# Reshaping a minibinder against an archaeal acylphosphatase

The target is an acylphosphatase from Candidatus Aenigmatarchaeota archaeon. The binding site consists mainly of one helix, the loop leading into it and a neighbouring loop.

Target sequence: MEGKESTIKAGYEKTRAHVVITGRVQGVFFRSTLRSKAKLYEIRGWTRNRQDGSVEALFEGDPDRVQKMITFCWEGPPGAEVDNVDVEYKKPRMDLTGFEIKH

Starting minibinder, 77 residues: HKSEEEKRKAQEILDSMEAEVEEILDQLETMSDDELEKKVAKVKKEFEKAGGEKLEELWKNFMANYEYQKKLVEMAR

The target helix includes R31 through L40, while its two loops carry G27 to F29 and P77 to G79. The binder faces them with helices 1 and 3. Each mutant is built on and compared with the template, the best design so far, and all substitutions are in the binder. Structures and binding effects alike are computed estimates that await testing by experiment.

## Helix 3 and the target's loops

Q27D+N65Q ranks far worse than the starting template. Binder N65 hydrogen-bonds to target T33 and the backbone of V28 and P78, and rests against F29, whereas binder Q27 has no stable contact. The mutant cannot be placed reliably, but those original contacts make position 65 the likelier cause.

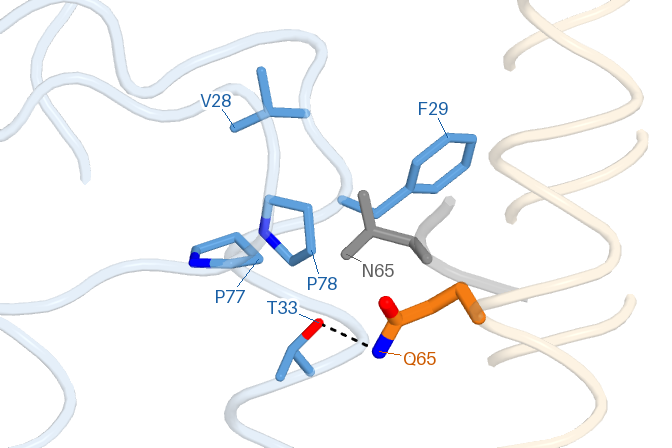
N65Q with target V28, F29, T33, P77 and P78, showing the old side chain in gray, the new in orange and the target in blue. In every panel, a dashed line is a polar contact in that particular model; the text follows the consensus of the predictions, so the two can differ.

With F62W, predicted affinity falls sharply. Binder F62 lies against target F29, and no dependable pose emerges with tryptophan. The larger indole may not fit where the phenyl ring does.

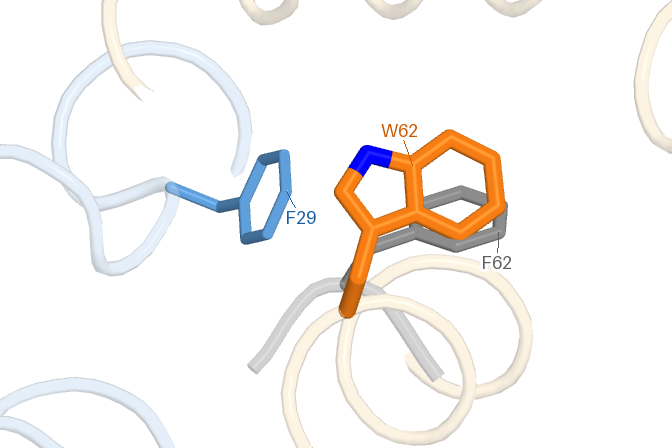
F62W beside target F29.

V21L+N65Q is predicted to be deleterious. Binder L21 touches target F29 as valine did. Q65 keeps the contacts with target F29 and T33 but loses the backbone hydrogen bonds. Elsewhere, binder L58 reaches target G27 and binder Y68 leaves target F72, suggesting that helix 3 shifts.

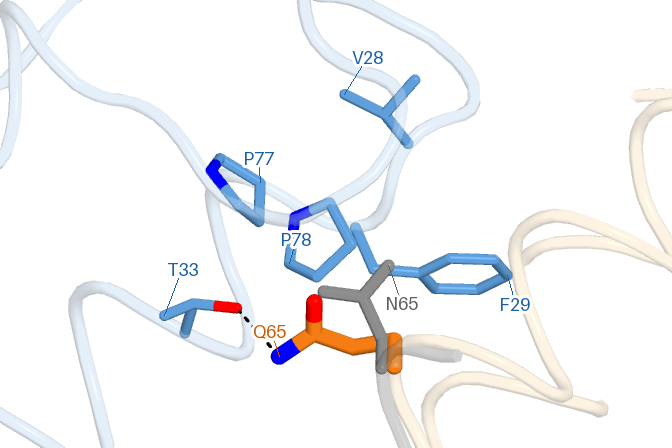
N65Q, from the mutant that also carries V21L, with target V28, F29, T33 and P78.

N65Q alone ranks far worse, and its binding mode is uncertain. This substitution is therefore enough to harm the design. Glutamine retains asparagine's amide, so its extra methylene is the probable problem between the target's helix and loops.

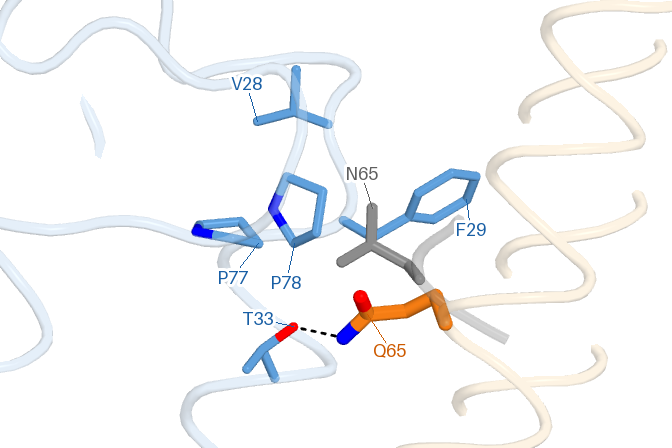
N65Q on its own among target V28, F29, T33 and P78.

## Helix 1 beside target F29 and R31

Predicted affinity drops steeply for L25V+E57A. In the template, binder L25 presses against target F29 and S32, and binder E57 only grazes target R24. The shorter valine may fail to reach its partners, though without a trustworthy pose or single mutants the two effects cannot be separated.

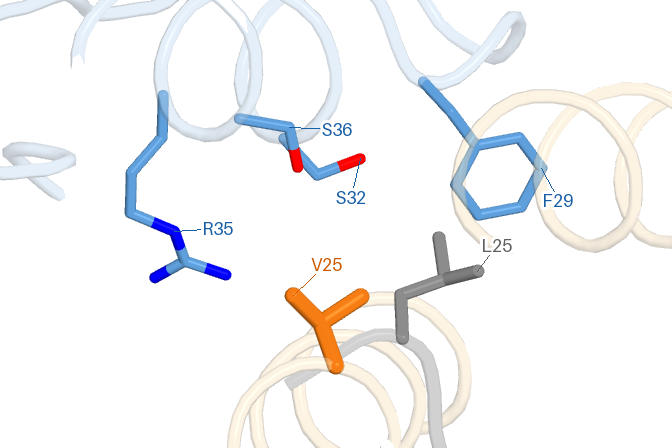
L25V overlaid on the template's pose, with target F29, S32, R35 and S36.

E22A ranks worse. Binder E22 contacts target F29 and forms a salt bridge with R31. The mutant's placement is uncertain, but alanine lacks both the reach and the charge of glutamate, and either loss could matter.

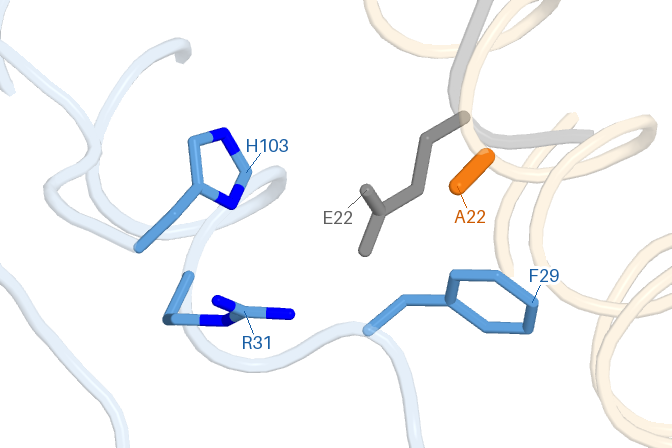
E22A near target F29, R31 and H103.

E22Q+N61Q also lowers predicted affinity and yields no reliable complex. Both original side chains touch target F29. Glutamine removes the charge at binder position 22 and lengthens the side chain at 61, so there are two plausible causes.

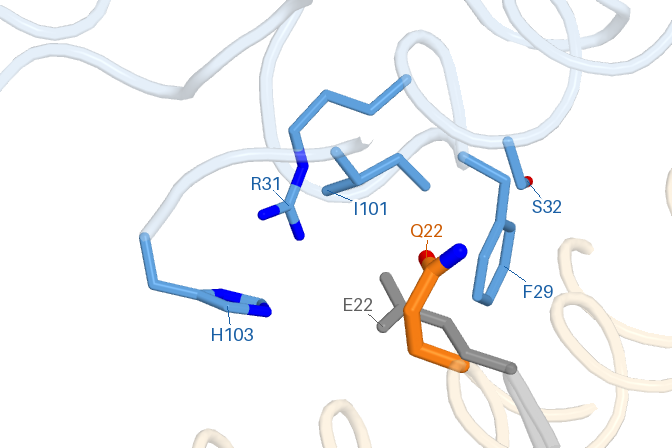
E22Q with target F29, R31, S32, I101 and H103.

V21A+E22M ranks better and becomes the template. Both new residues still meet target F29, the salt bridge from position 22 to target R31 disappears, and binder A64 gains contact with target P78. That bridge is evidently dispensable here. A flexible, nonpolar methionine beside a small alanine may suit the aromatic ring, although neither substitution is tested alone.

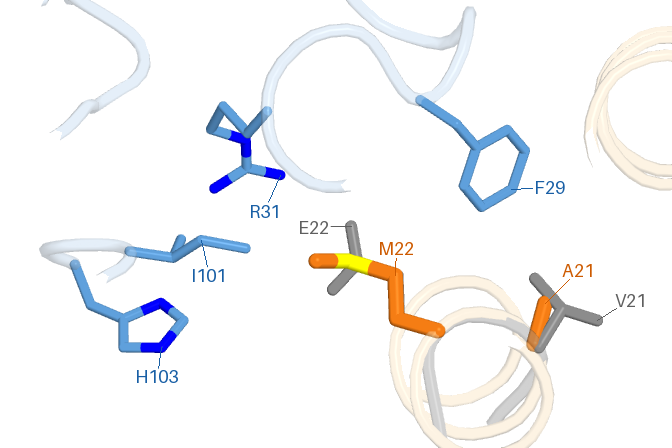
V21A+E22M facing target F29, R31, I101 and H103.

## Along helix 3, from target F29 to K37

F62M+N65M is predicted to be strongly deleterious, with no convincing pose. It removes both an aromatic partner of target F29 and the amide that bonds to target T33 and the loop backbones. Methionine probably replaces one or both poorly.

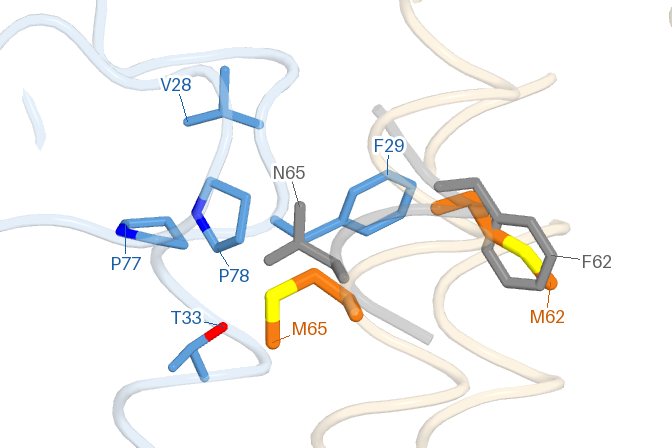
F62M+N65M with target V28, F29, T33 and P78.

Predicted affinity rises with M31A+N65D, and both substitutions are carried forward. Binder position 31, in a loop, makes no lasting target contact before or after. D65 still touches target F29 and hydrogen-bonds to T33, while binder Q69 gains packing against that threonine. The backbone bonds to target V28 and P78 are lost, so they are not essential. Aspartate may fit because it preserves asparagine's size and shape, but the gain belongs to the pair.

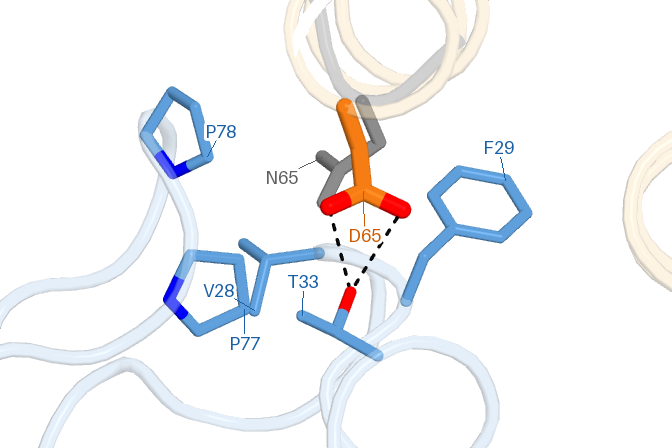
N65D among target V28, F29, T33 and P78.

E18D+Q69L ranks far below this new template. Binder E18 by now touches target F29 and pairs with R31, while binder Q69 hydrogen-bonds to target S32, T33 and S36. The mutant's pose is unresolved, but aspartate shortens the reach toward the arginine, and leucine's side chain cannot bond to those hydroxyl-bearing residues.

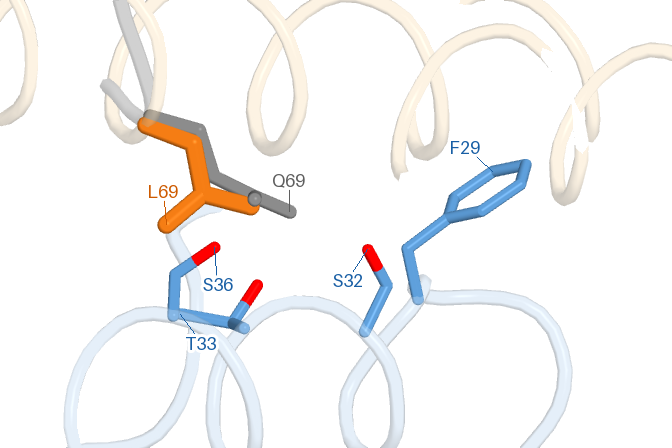
Q69L overlaid on the template's pose, with target F29, S32, T33 and S36.

For N61K+Y68Q, predicted affinity falls heavily and no clear binding mode remains. In the template, binder N61 bonds to the backbone of target G27 and nestles against V28 and F29. Binder Y68 covers target T33, F72 and P78 and hydrogen-bonds to K37. Either placing a long, charged lysine at the loop or removing the broad ring could explain the fall.

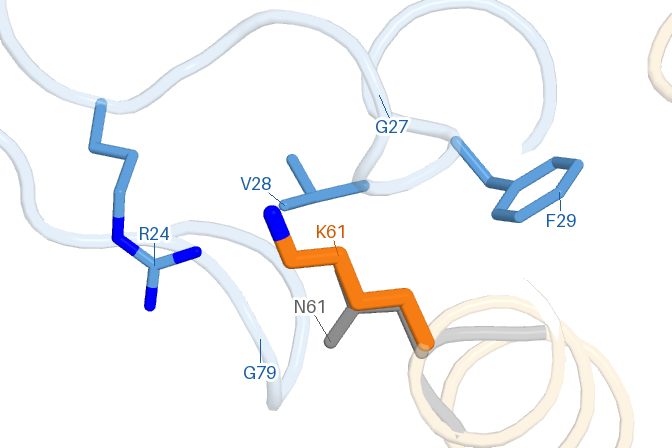
N61K overlaid on the template's pose, with target R24, G27, V28, F29 and G79.

F62V+D65T ranks much worse and cannot be positioned with confidence. Both original residues contact target F29, with D65 also bonding to target T33. Valine and threonine branch close to the backbone, which may alter that packing and is generally less favorable in a helix.

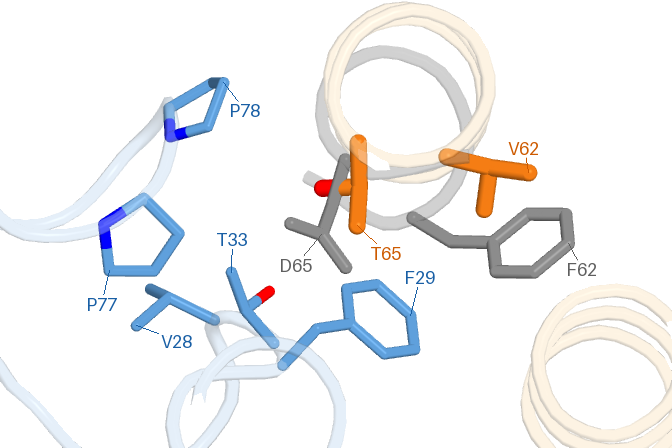
F62V+D65T near target V28, F29, T33 and P78.

A large loss of predicted affinity follows F62M+L72F, again without a reliable pose. Binder L72 only brushes target S36 and K37, where phenylalanine might crowd the surface. Losing the binder's ring beside target F29 is also suspect, since every mutant that replaces F62 has fared badly.

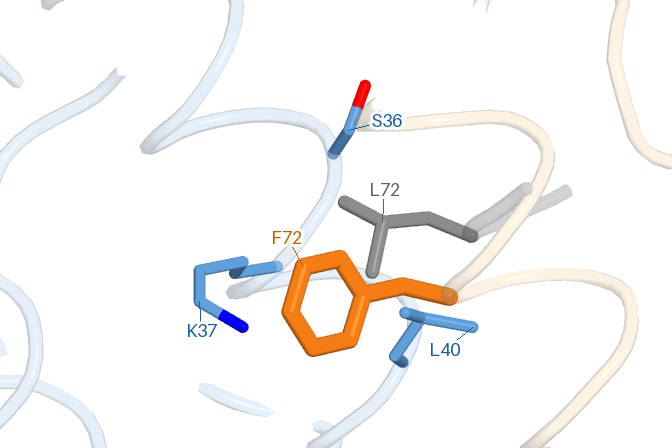
L72F beside target S36, K37 and L40.

## Around the target's G27 loop and the surface of helix 1

E29Q+N61Y ranks far worse. Binder E29's salt bridge with target K39 dwindles to a marginal contact. Y61 hydrogen-bonds to target R24 and touches V28 and G79, but gives up the G27 backbone bond and the F29 contact. Binder E57 also loses a salt bridge to target R24, and binder L58 leaves target G27. The new interactions apparently fail to repay those lost.

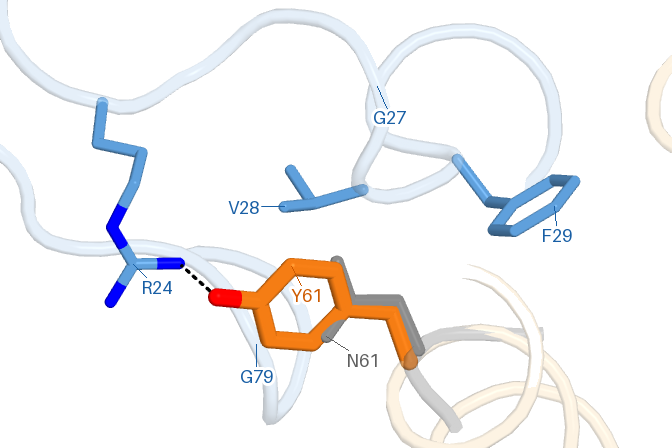
N61Y with target R24, G27, V28, F29 and G79.

E20K is predicted to be beneficial and joins the template. Neither side chain at this helix 1 position engages the target steadily, so the contacts do not explain the gain. An effect on the binder's own charge balance is one possibility.

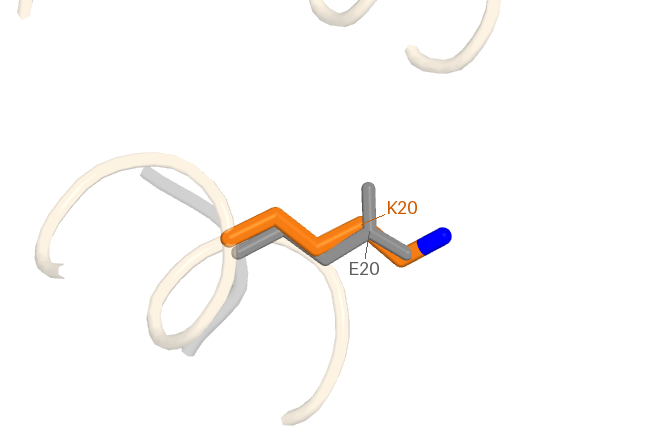
E20K, with no target residue near enough to draw.

L25M+N61L sharply reduces predicted affinity and leaves the pose in doubt. Methionine changes the shape of a side chain that meets target F29, while leucine cannot reproduce binder N61's side-chain hydrogen bonding at target G27. Either may contribute.

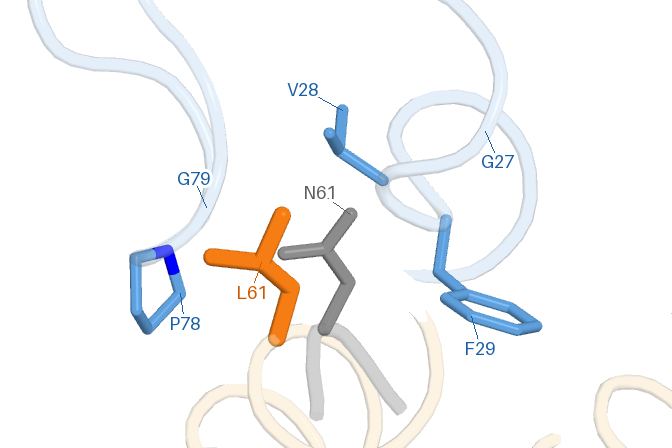
N61L overlaid on the template's pose, with target G27, V28, F29, P78 and G79.

## The interface as a whole

The best design carries E20K+V21A+E22M+M31A+N65D. It ranks far better than the start, and its interface is predicted with confidence.

Final sequence: HKSEEEKRKAQEILDSMEAKAMEILDQLETASDDELEKKVAKVKKEFEKAGGEKLEELWKNFMADYEYQKKLVEMAR

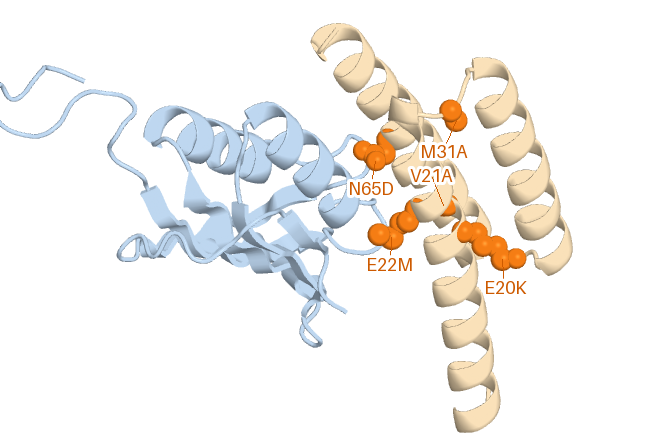
The final complex, with the target pale blue, the binder pale orange and side chains that differ from the start as orange spheres.

The predictions favor a binder that surrounds target F29 with closely fitted, mostly nonpolar side chains: A21, M22 and L25 from helix 1, and L58 and F62 from helix 3. Beside these they favor short polar residues, with binder N61 bonding to the target's G27 backbone and binder D65 to target T33. Further along, binder A64 and Y68 cover target P78, and binder Q69 offers an amide to target S32, T33 and S36. The binder's acidic E18, D26 and E29 pair with target R31, R35 and K39, respectively.

The clearest substitutions to avoid, according to the single mutants, are tryptophan at binder position 62, glutamine at 65 and alanine at 22. The double mutants also caution against replacing binder L25, N61, Y68 or Q69, without isolating their individual roles. Overall, the predictions favor preserving side-chain size and shape on the contact face of helix 3, with more room for adjustment on helix 1.